User: The target is nascent polypeptide-associated complex protein from unclassified Candidatus Micrarchaeota.

Target sequence: MFGKIDPKQMASMMKQMGIKTDEIDAARVVIEKSDGSKIVVENPQVQAIDMRGQKSFQVSGDSHDEAAGEGALSKGEKSDAEIIMEECNCTLQEAEAALEKTKGDLAEAILSLKGD

Starting nanobody, numbered sequentially: QWQLVESGGGLVQAGGSLRLSCTASGFTRPILVMGWYRQTAGNEREWVAAMASNGYTRYADSVKGRFTISRDNAKNTVYLQMNSLKPEDTAVYYCAAYTVGLSRSQPWEPYWGQGTPVTVSS

A model of the two together, with the target as the first chain:
């Protein structure tokens, strides 16, 4: 590649265009779809882009789907008990018991089963 | 792999016109700005024209009223229509693209074409 452009010239052009970017230090990005289900990106790279007042975001990283809130399950989504069964490789009875013991706290139920 | 492919340069008489094109492909991050720089022998590369992804354009004073930047979003291509060319416009013209950068210390990521020479004879 021939010659690099003077960074000051490019910074001046971007300023004249009214374009700014900023990195957002985010732990996760959640896109809540209109049906209540979610697309989640853990530990993403997030850049905010402002073009003369028009804001947008560039998000990158691996994503996964999450079900709607715990009370709004649809066909094909996993219940808390099913999540525990898969995460801990346990029976439905064990998962339900852990949820009851932890008063429905999914994270505590998983920790209680994996702590052994 | 990303590419910027320029075309349209050549030899033209003063007062004539040329149209440069630059097609972008293979970029994994959004392109925020595409534009044109030029370099004459023995001088620094100078900015000529730019277009932001929202359509906003800017021109160097030396080319205002003579050069027009435009785009075809379907082809991911920008054009530089150069009218009323002067011998002073003789240069190698480089397509440039900028994506959002990865950090605050590098807020943009620059990409350059190989350049297309333009010669304007008197």
């Amino acid at each position: 590649m021939f010659g690099k452009i003077d960074p000051k010239q490019m910074a001046s052009m971007m300023k004249q265009m009214g374009i700014k970017t900023d990195e957002i230090d985010a732990a996760r990005v959640v896109i809540e779809k209109s049906d209540g289900s979610k697309i989640v990106v853990e530990n993403p790279q997030v850049q905010a882009i402002d073009m003369r007042g028009q804001k947008s975001f560039q998000v990158s990283g691996d994503s996964h789907d999450e079900a709607a809130g715990e009370g709004a399950l649809s066909k094909g989504e996993k219940s808390d008990a099913e999540i525990i069964m898969e995460e801990c490789n346990c029976t439905l009875q064990e998962a339900e018991a852990a949820l009851e013991k932890t008063k429905g706290d999914l994270a505590e139920a998983i920790l209680s089963l994996k702590g052994d | 792999q990303w590419q910027l492919v320029e075309s349209g340069g050549g030899l033209v008489q003063a007062g004539g016109s040329l149209r440069l094109s630059c097609t972008a492909s293979g970029f994994t991050r959004p392109i925020l700005v595409m534009g044109w720089y030029r370099q004459t022998a023995g001088n620094e590369r100078e900015w000529v024209a730019a277009m932001a992804s929202n359509g906003y354009t800017r021109y160097a004073d030396s080319v205002k009223g003579r050069f027009t930047i435009s785009r075809d979003n379907a082809k991911n291509t920008v054009y530089l229509q150069m009218n009323s060319l002067k011998p002073e416009d003789t240069a190698v013209y480089y397509c440039a693209a900028y994506t959002v950068g990865l950090s605050r210390s590098q807020p943009w990521e620059p990409y350059w074409g190989q350049g297309t020479p333009v010669t304007v004879s008197s």

All structures and effects on binding here are computed, not measured.

What does S to D at position 103, in the binder's CDR3, do?

Reply: The mutant ranks about the same as the start, which remains the working design. S103 only grazes target E23 and Q47, and the aspartate grazes just Q47, so its new charge appears to find no partner.

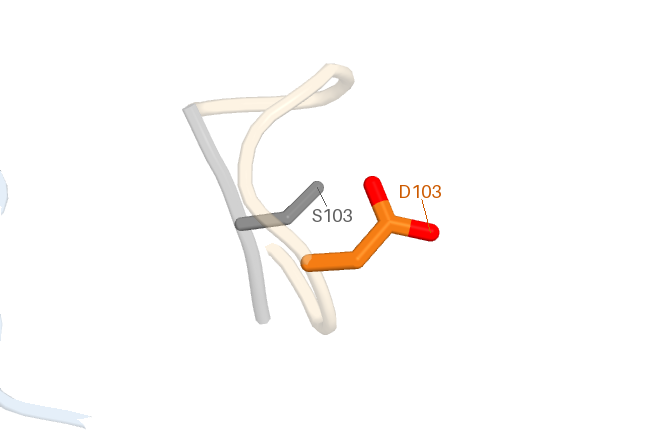
S to D at position 103, with the old binder overlaid on the new pose, the old side chain gray and the new orange; target residues, otherwise blue, are too distant to draw. These views use one predicted model apiece and draw its polar contacts as dashes; the discussion ignores those that don't recur across predictions.

User: And A to F at position 52, in CDR2?

Reply: It ranks worse, so alanine stays. A52 lies just within reach of target M17 and I19. The phenylalanine mutant has no reliable predicted pose, so it is only an inference that the ring is too bulky for this spot.

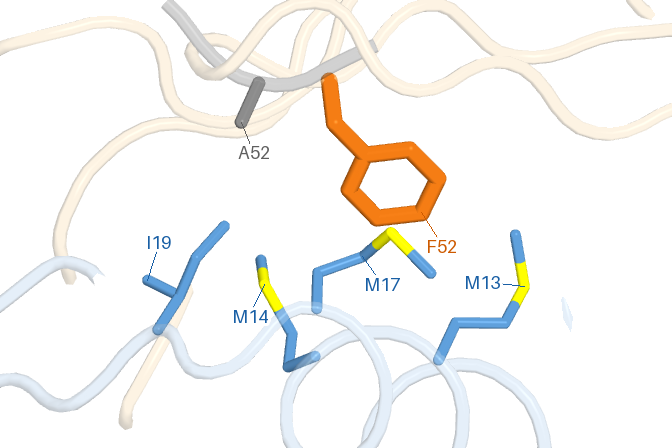
A to F at position 52, with target M13, M14, M17 and I19.

User: What about R to P at position 104, in CDR3?

Reply: The ranking holds steady, and the swap is not kept. R104 rests against target E23, hydrogen-bonds to its backbone and forms a salt bridge with target D25. Proline retains only the packing, which suggests that those polar bonds add little net benefit.

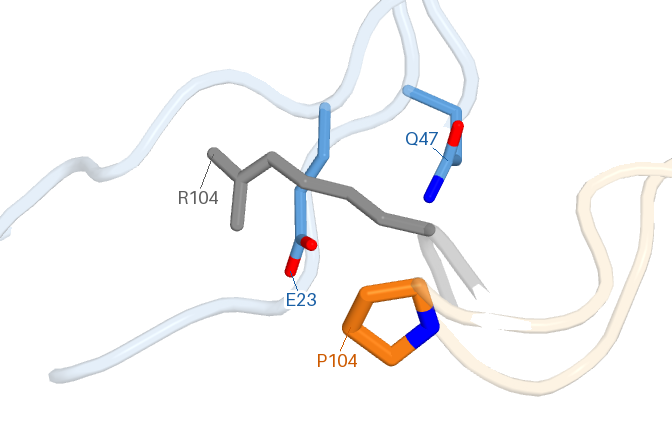
R to P at position 104, old binder overlaid on the new pose, with target E23 and Q47.

User: How does L to W at position 32, in CDR1, fare?

Reply: It ranks level with the working design, which keeps leucine. Both side chains lie against target I49 and M51. Tryptophan also reaches target S56, but binder V100 loses its contact with target Q58, perhaps offsetting the gain.

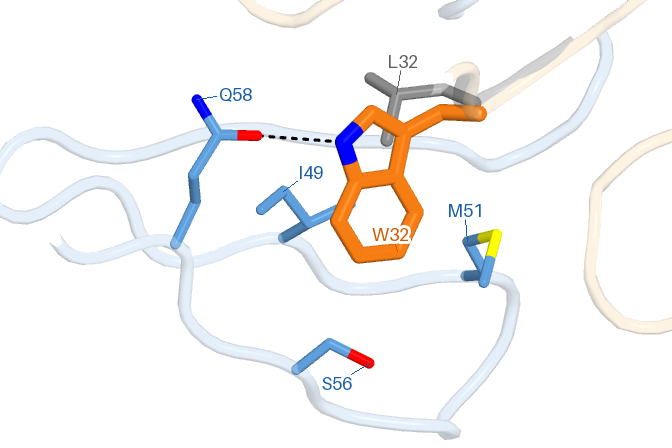
L to W at position 32, old binder overlaid on the new pose, with target I49, M51, S56 and Q58.

User: And P to T at position 107, in CDR3?

Reply: There is no real change in rank, so proline stays. P107 only brushes target T21, whereas threonine hydrogen-bonds with its backbone and side chain and packs against both it and D22. Binder Y37 gains target M13, but binder R45 and W108 lose their packing on target I5 and T21, respectively. The gains and losses may cancel.

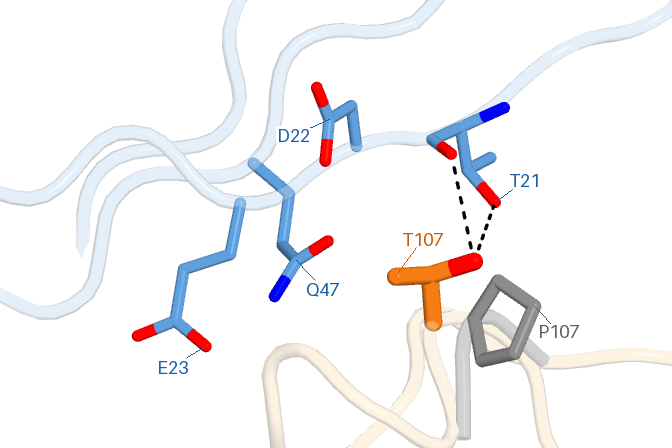
P to T at position 107, with target T21, D22, E23 and Q47.

User: What comes of R to S at position 29, in CDR1?

Reply: This mutant ranks much the same and is set aside. Arginine skims target Q58 and serine makes no lasting contact, so there seems little to lose in this pose.

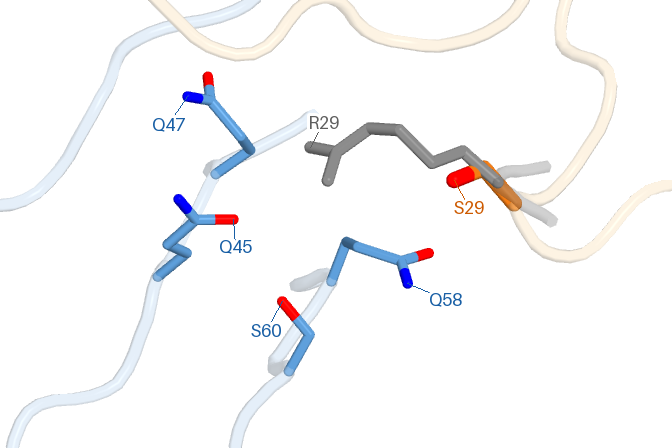
R to S at position 29, with target Q45, Q47, Q58 and S60.

User: And S to M at position 53, in CDR2?

Reply: It ranks neither better nor worse, and serine remains. The longer, nonpolar methionine turns a glancing contact with target M51 into real packing, but apparently adds too little to matter.

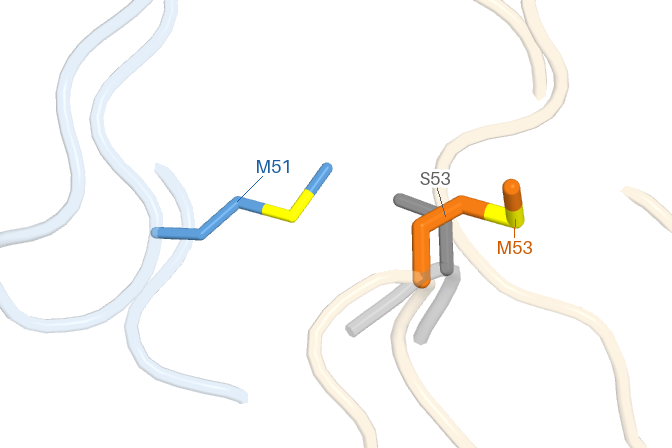
S to M at position 53, with target M51.

User: How about Y to V at position 56, also in CDR2?

Reply: The rank is essentially unchanged, so tyrosine stays. Valine still meets the same target residues, M17 and R52, although binder R45 loses target I5. The aromatic ring seems dispensable here.

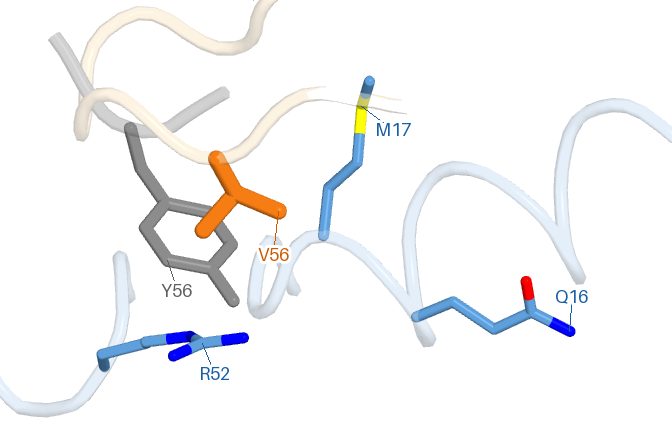
Y to V at position 56, with target Q16, M17 and R52.

User: What does N to D at position 54, in the same loop, do?

Reply: It ranks better and becomes the working design. Asparagine lies against target M51, while aspartate, similar in size but negatively charged, forms a salt bridge with R52 in a target loop. That pairing probably outweighs the lost packing, both here and between binder V100 and target Q58.

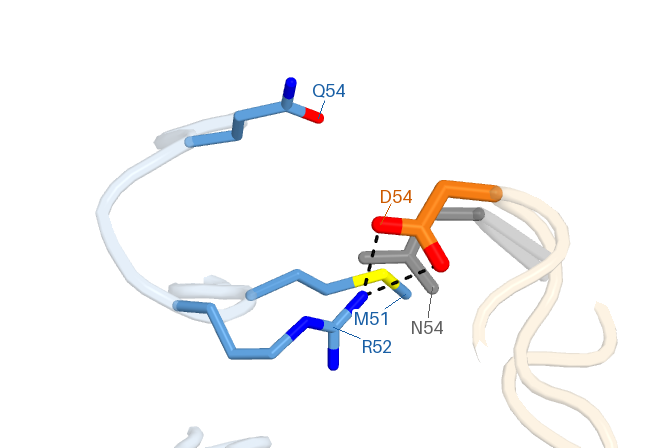
N to D at position 54, with target M51, R52 and Q54.

User: And L to R at position 102, in CDR3?

Reply: It ranks on a par with the new working design, so leucine stays. Either residue makes only marginal contact with target Q45 and Q47, which may be why adding a charge matters so little.

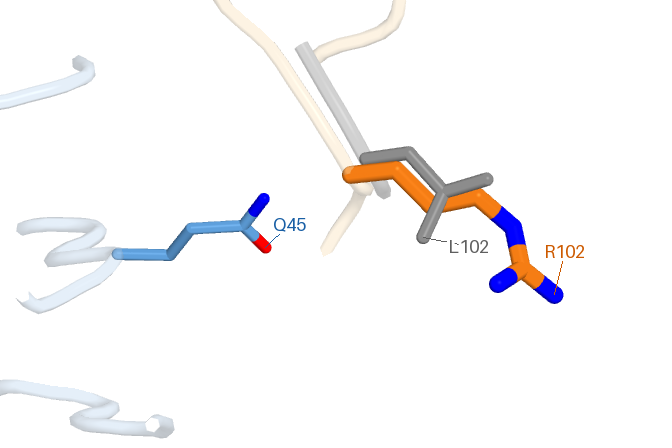
L to R at position 102, with target Q45.

User: What about R to L at position 58, in CDR2?

Reply: The ranking hardly moves, and arginine is retained. Leucine keeps arginine's contact with M17 on the target helix and adds neighboring Q16. Binder V33, W47 and V100 pick up contacts with target M17, Q9 and T21, respectively. The contacts do not explain why these gains bring no benefit.

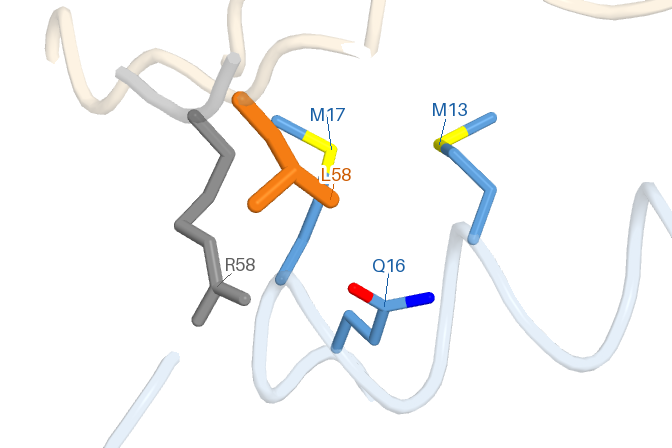
R to L at position 58, with target M13, Q16 and M17.

User: How does V to L at position 33, in CDR1, do?

Reply: It ranks about the same and is not carried forward. Valine sits against target M13 and M14, and leucine shifts along the helix to M14 and M17. Binder D54 gains target M51 while binder Y98 loses target M13, so this looks like an even trade.

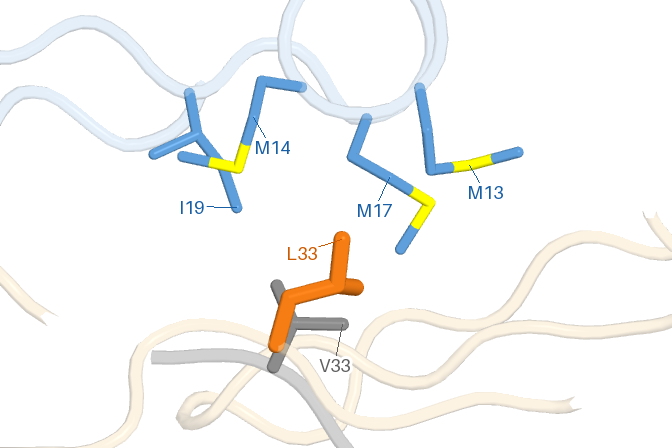
V to L at position 33, with target M13, M14, M17 and I19.

User: And P to G at position 110, in CDR3?

Reply: This mutant ranks better, so G110 joins D54 in the working design. Proline leans on target M10, whereas glycine forms a backbone-to-backbone hydrogen bond with I5 in the target's N-terminal loop. Glycine's flexibility, or the backbone NH that proline lacks, plausibly allows this. Binder L32 also gains target I19, binder V33 gains target M17, and binder Y37 exchanges target I5 for M13.

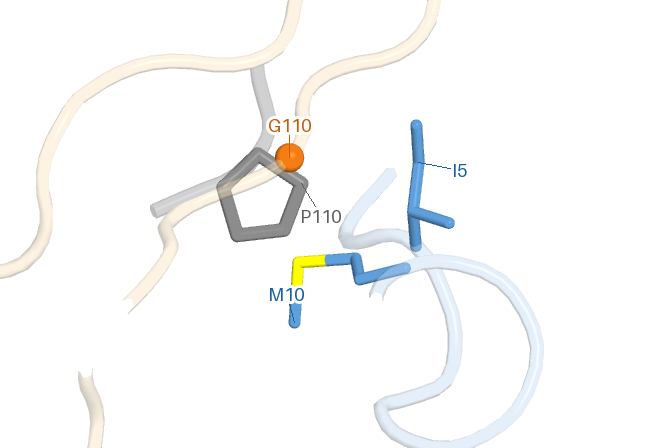
P to G at position 110, with target I5 and M10.

User: What happens with A to E at position 52, in CDR2?

Reply: It ranks far worse and is dropped. Alanine lightly touches target M17, I19 and R52, and the glutamate mutant gives no dependable pose to compare. Since phenylalanine also ranks worse, limited room is a likely cause, and a charge beside nonpolar residues may add to the cost.

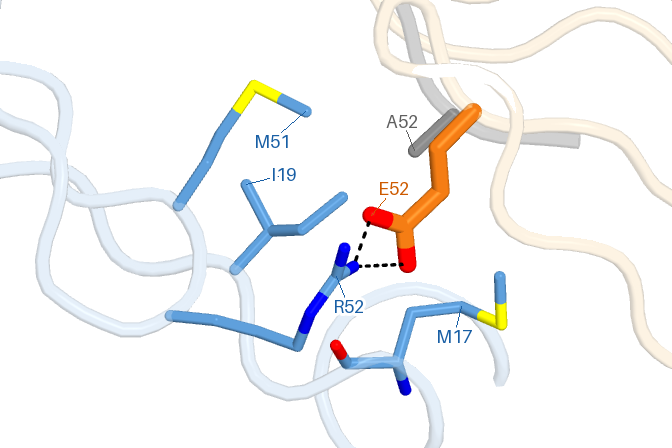
A to E at position 52, with target M17, I19, M51 and R52.

User: And P to L at position 107, in CDR3?

Reply: The two rank about equally, so proline stays. Leucine, like proline, only skirts target T21, and it brushes Q47 too. A salt bridge appears between binder E109 and target K4, without evident benefit.

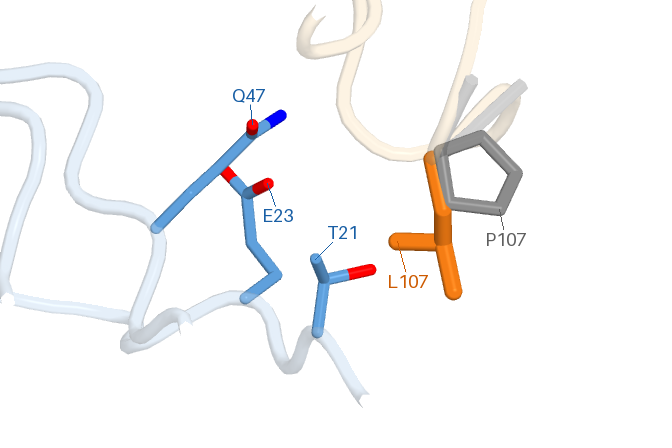
P to L at position 107, with target T21, E23 and Q47.

User: What about V to L at position 100, in CDR3?

Reply: Leucine ranks better and enters the working design. It keeps valine's packing against Q47 and I49 on the target's strands and reaches Q58 as well. Binder R29 and the backbone of G101 gain hydrogen bonds to target Q47, and binder L32 gains target M14. The extra carbon may fill this surface more fully and help seat the nearby loops.

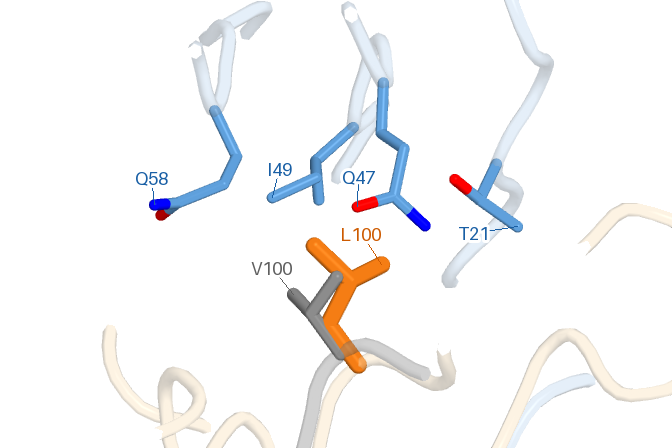
V to L at position 100, with target T21, Q47, I49 and Q58.

User: Which design ranks best overall, and what does this target want from a binder?

Reply: The best carries N to D at position 54, V to L at position 100 and P to G at position 110. It ranks far better than the start, with a confidently predicted interface.

Its sequence: QWQLVESGGGLVQAGGSLRLSCTASGFTRPILVMGWYRQTAGNEREWVAAMASDGYTRYADSVKGRFTISRDNAKNTVYLQMNSLKPEDTAVYYCAAYTLGLSRSQPWEGYWGQGTPVTVSS

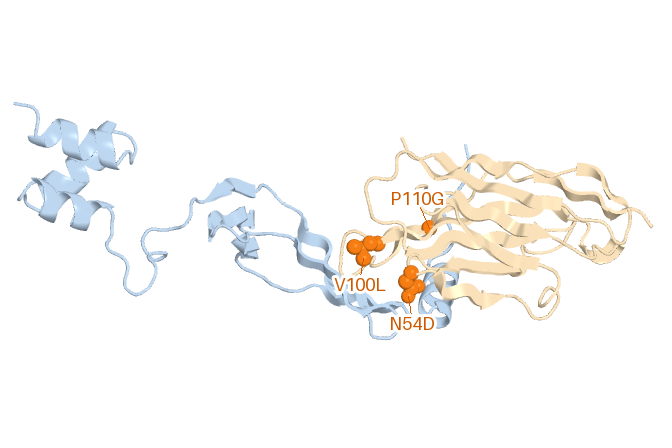
The final complex, with the target pale blue, the binder pale orange and side chains that differ from the start as orange spheres.

The predictions favor nonpolar and aromatic side chains over the target's methionine-rich helix, where binder L32, V33, W47, A50, Y98 and W108 together cover M10, M13, M14 and M17. On the target's strands, they prefer leucine to valine at binder position 100, spanning Q47, I49 and Q58. Around this core, they favor aspartate at 54 to pair with target R52, and glycine at 110 to bond with the backbone of target I5.

They also favor keeping binder position 52 small, avoiding bulky or charged residues such as phenylalanine and glutamate. Positions 29, 32, 33, 53, 56, 58, 102, 103, 104 and 107 tolerate the swaps tried without gaining from them, so added contacts alone are no assurance of stronger predicted binding.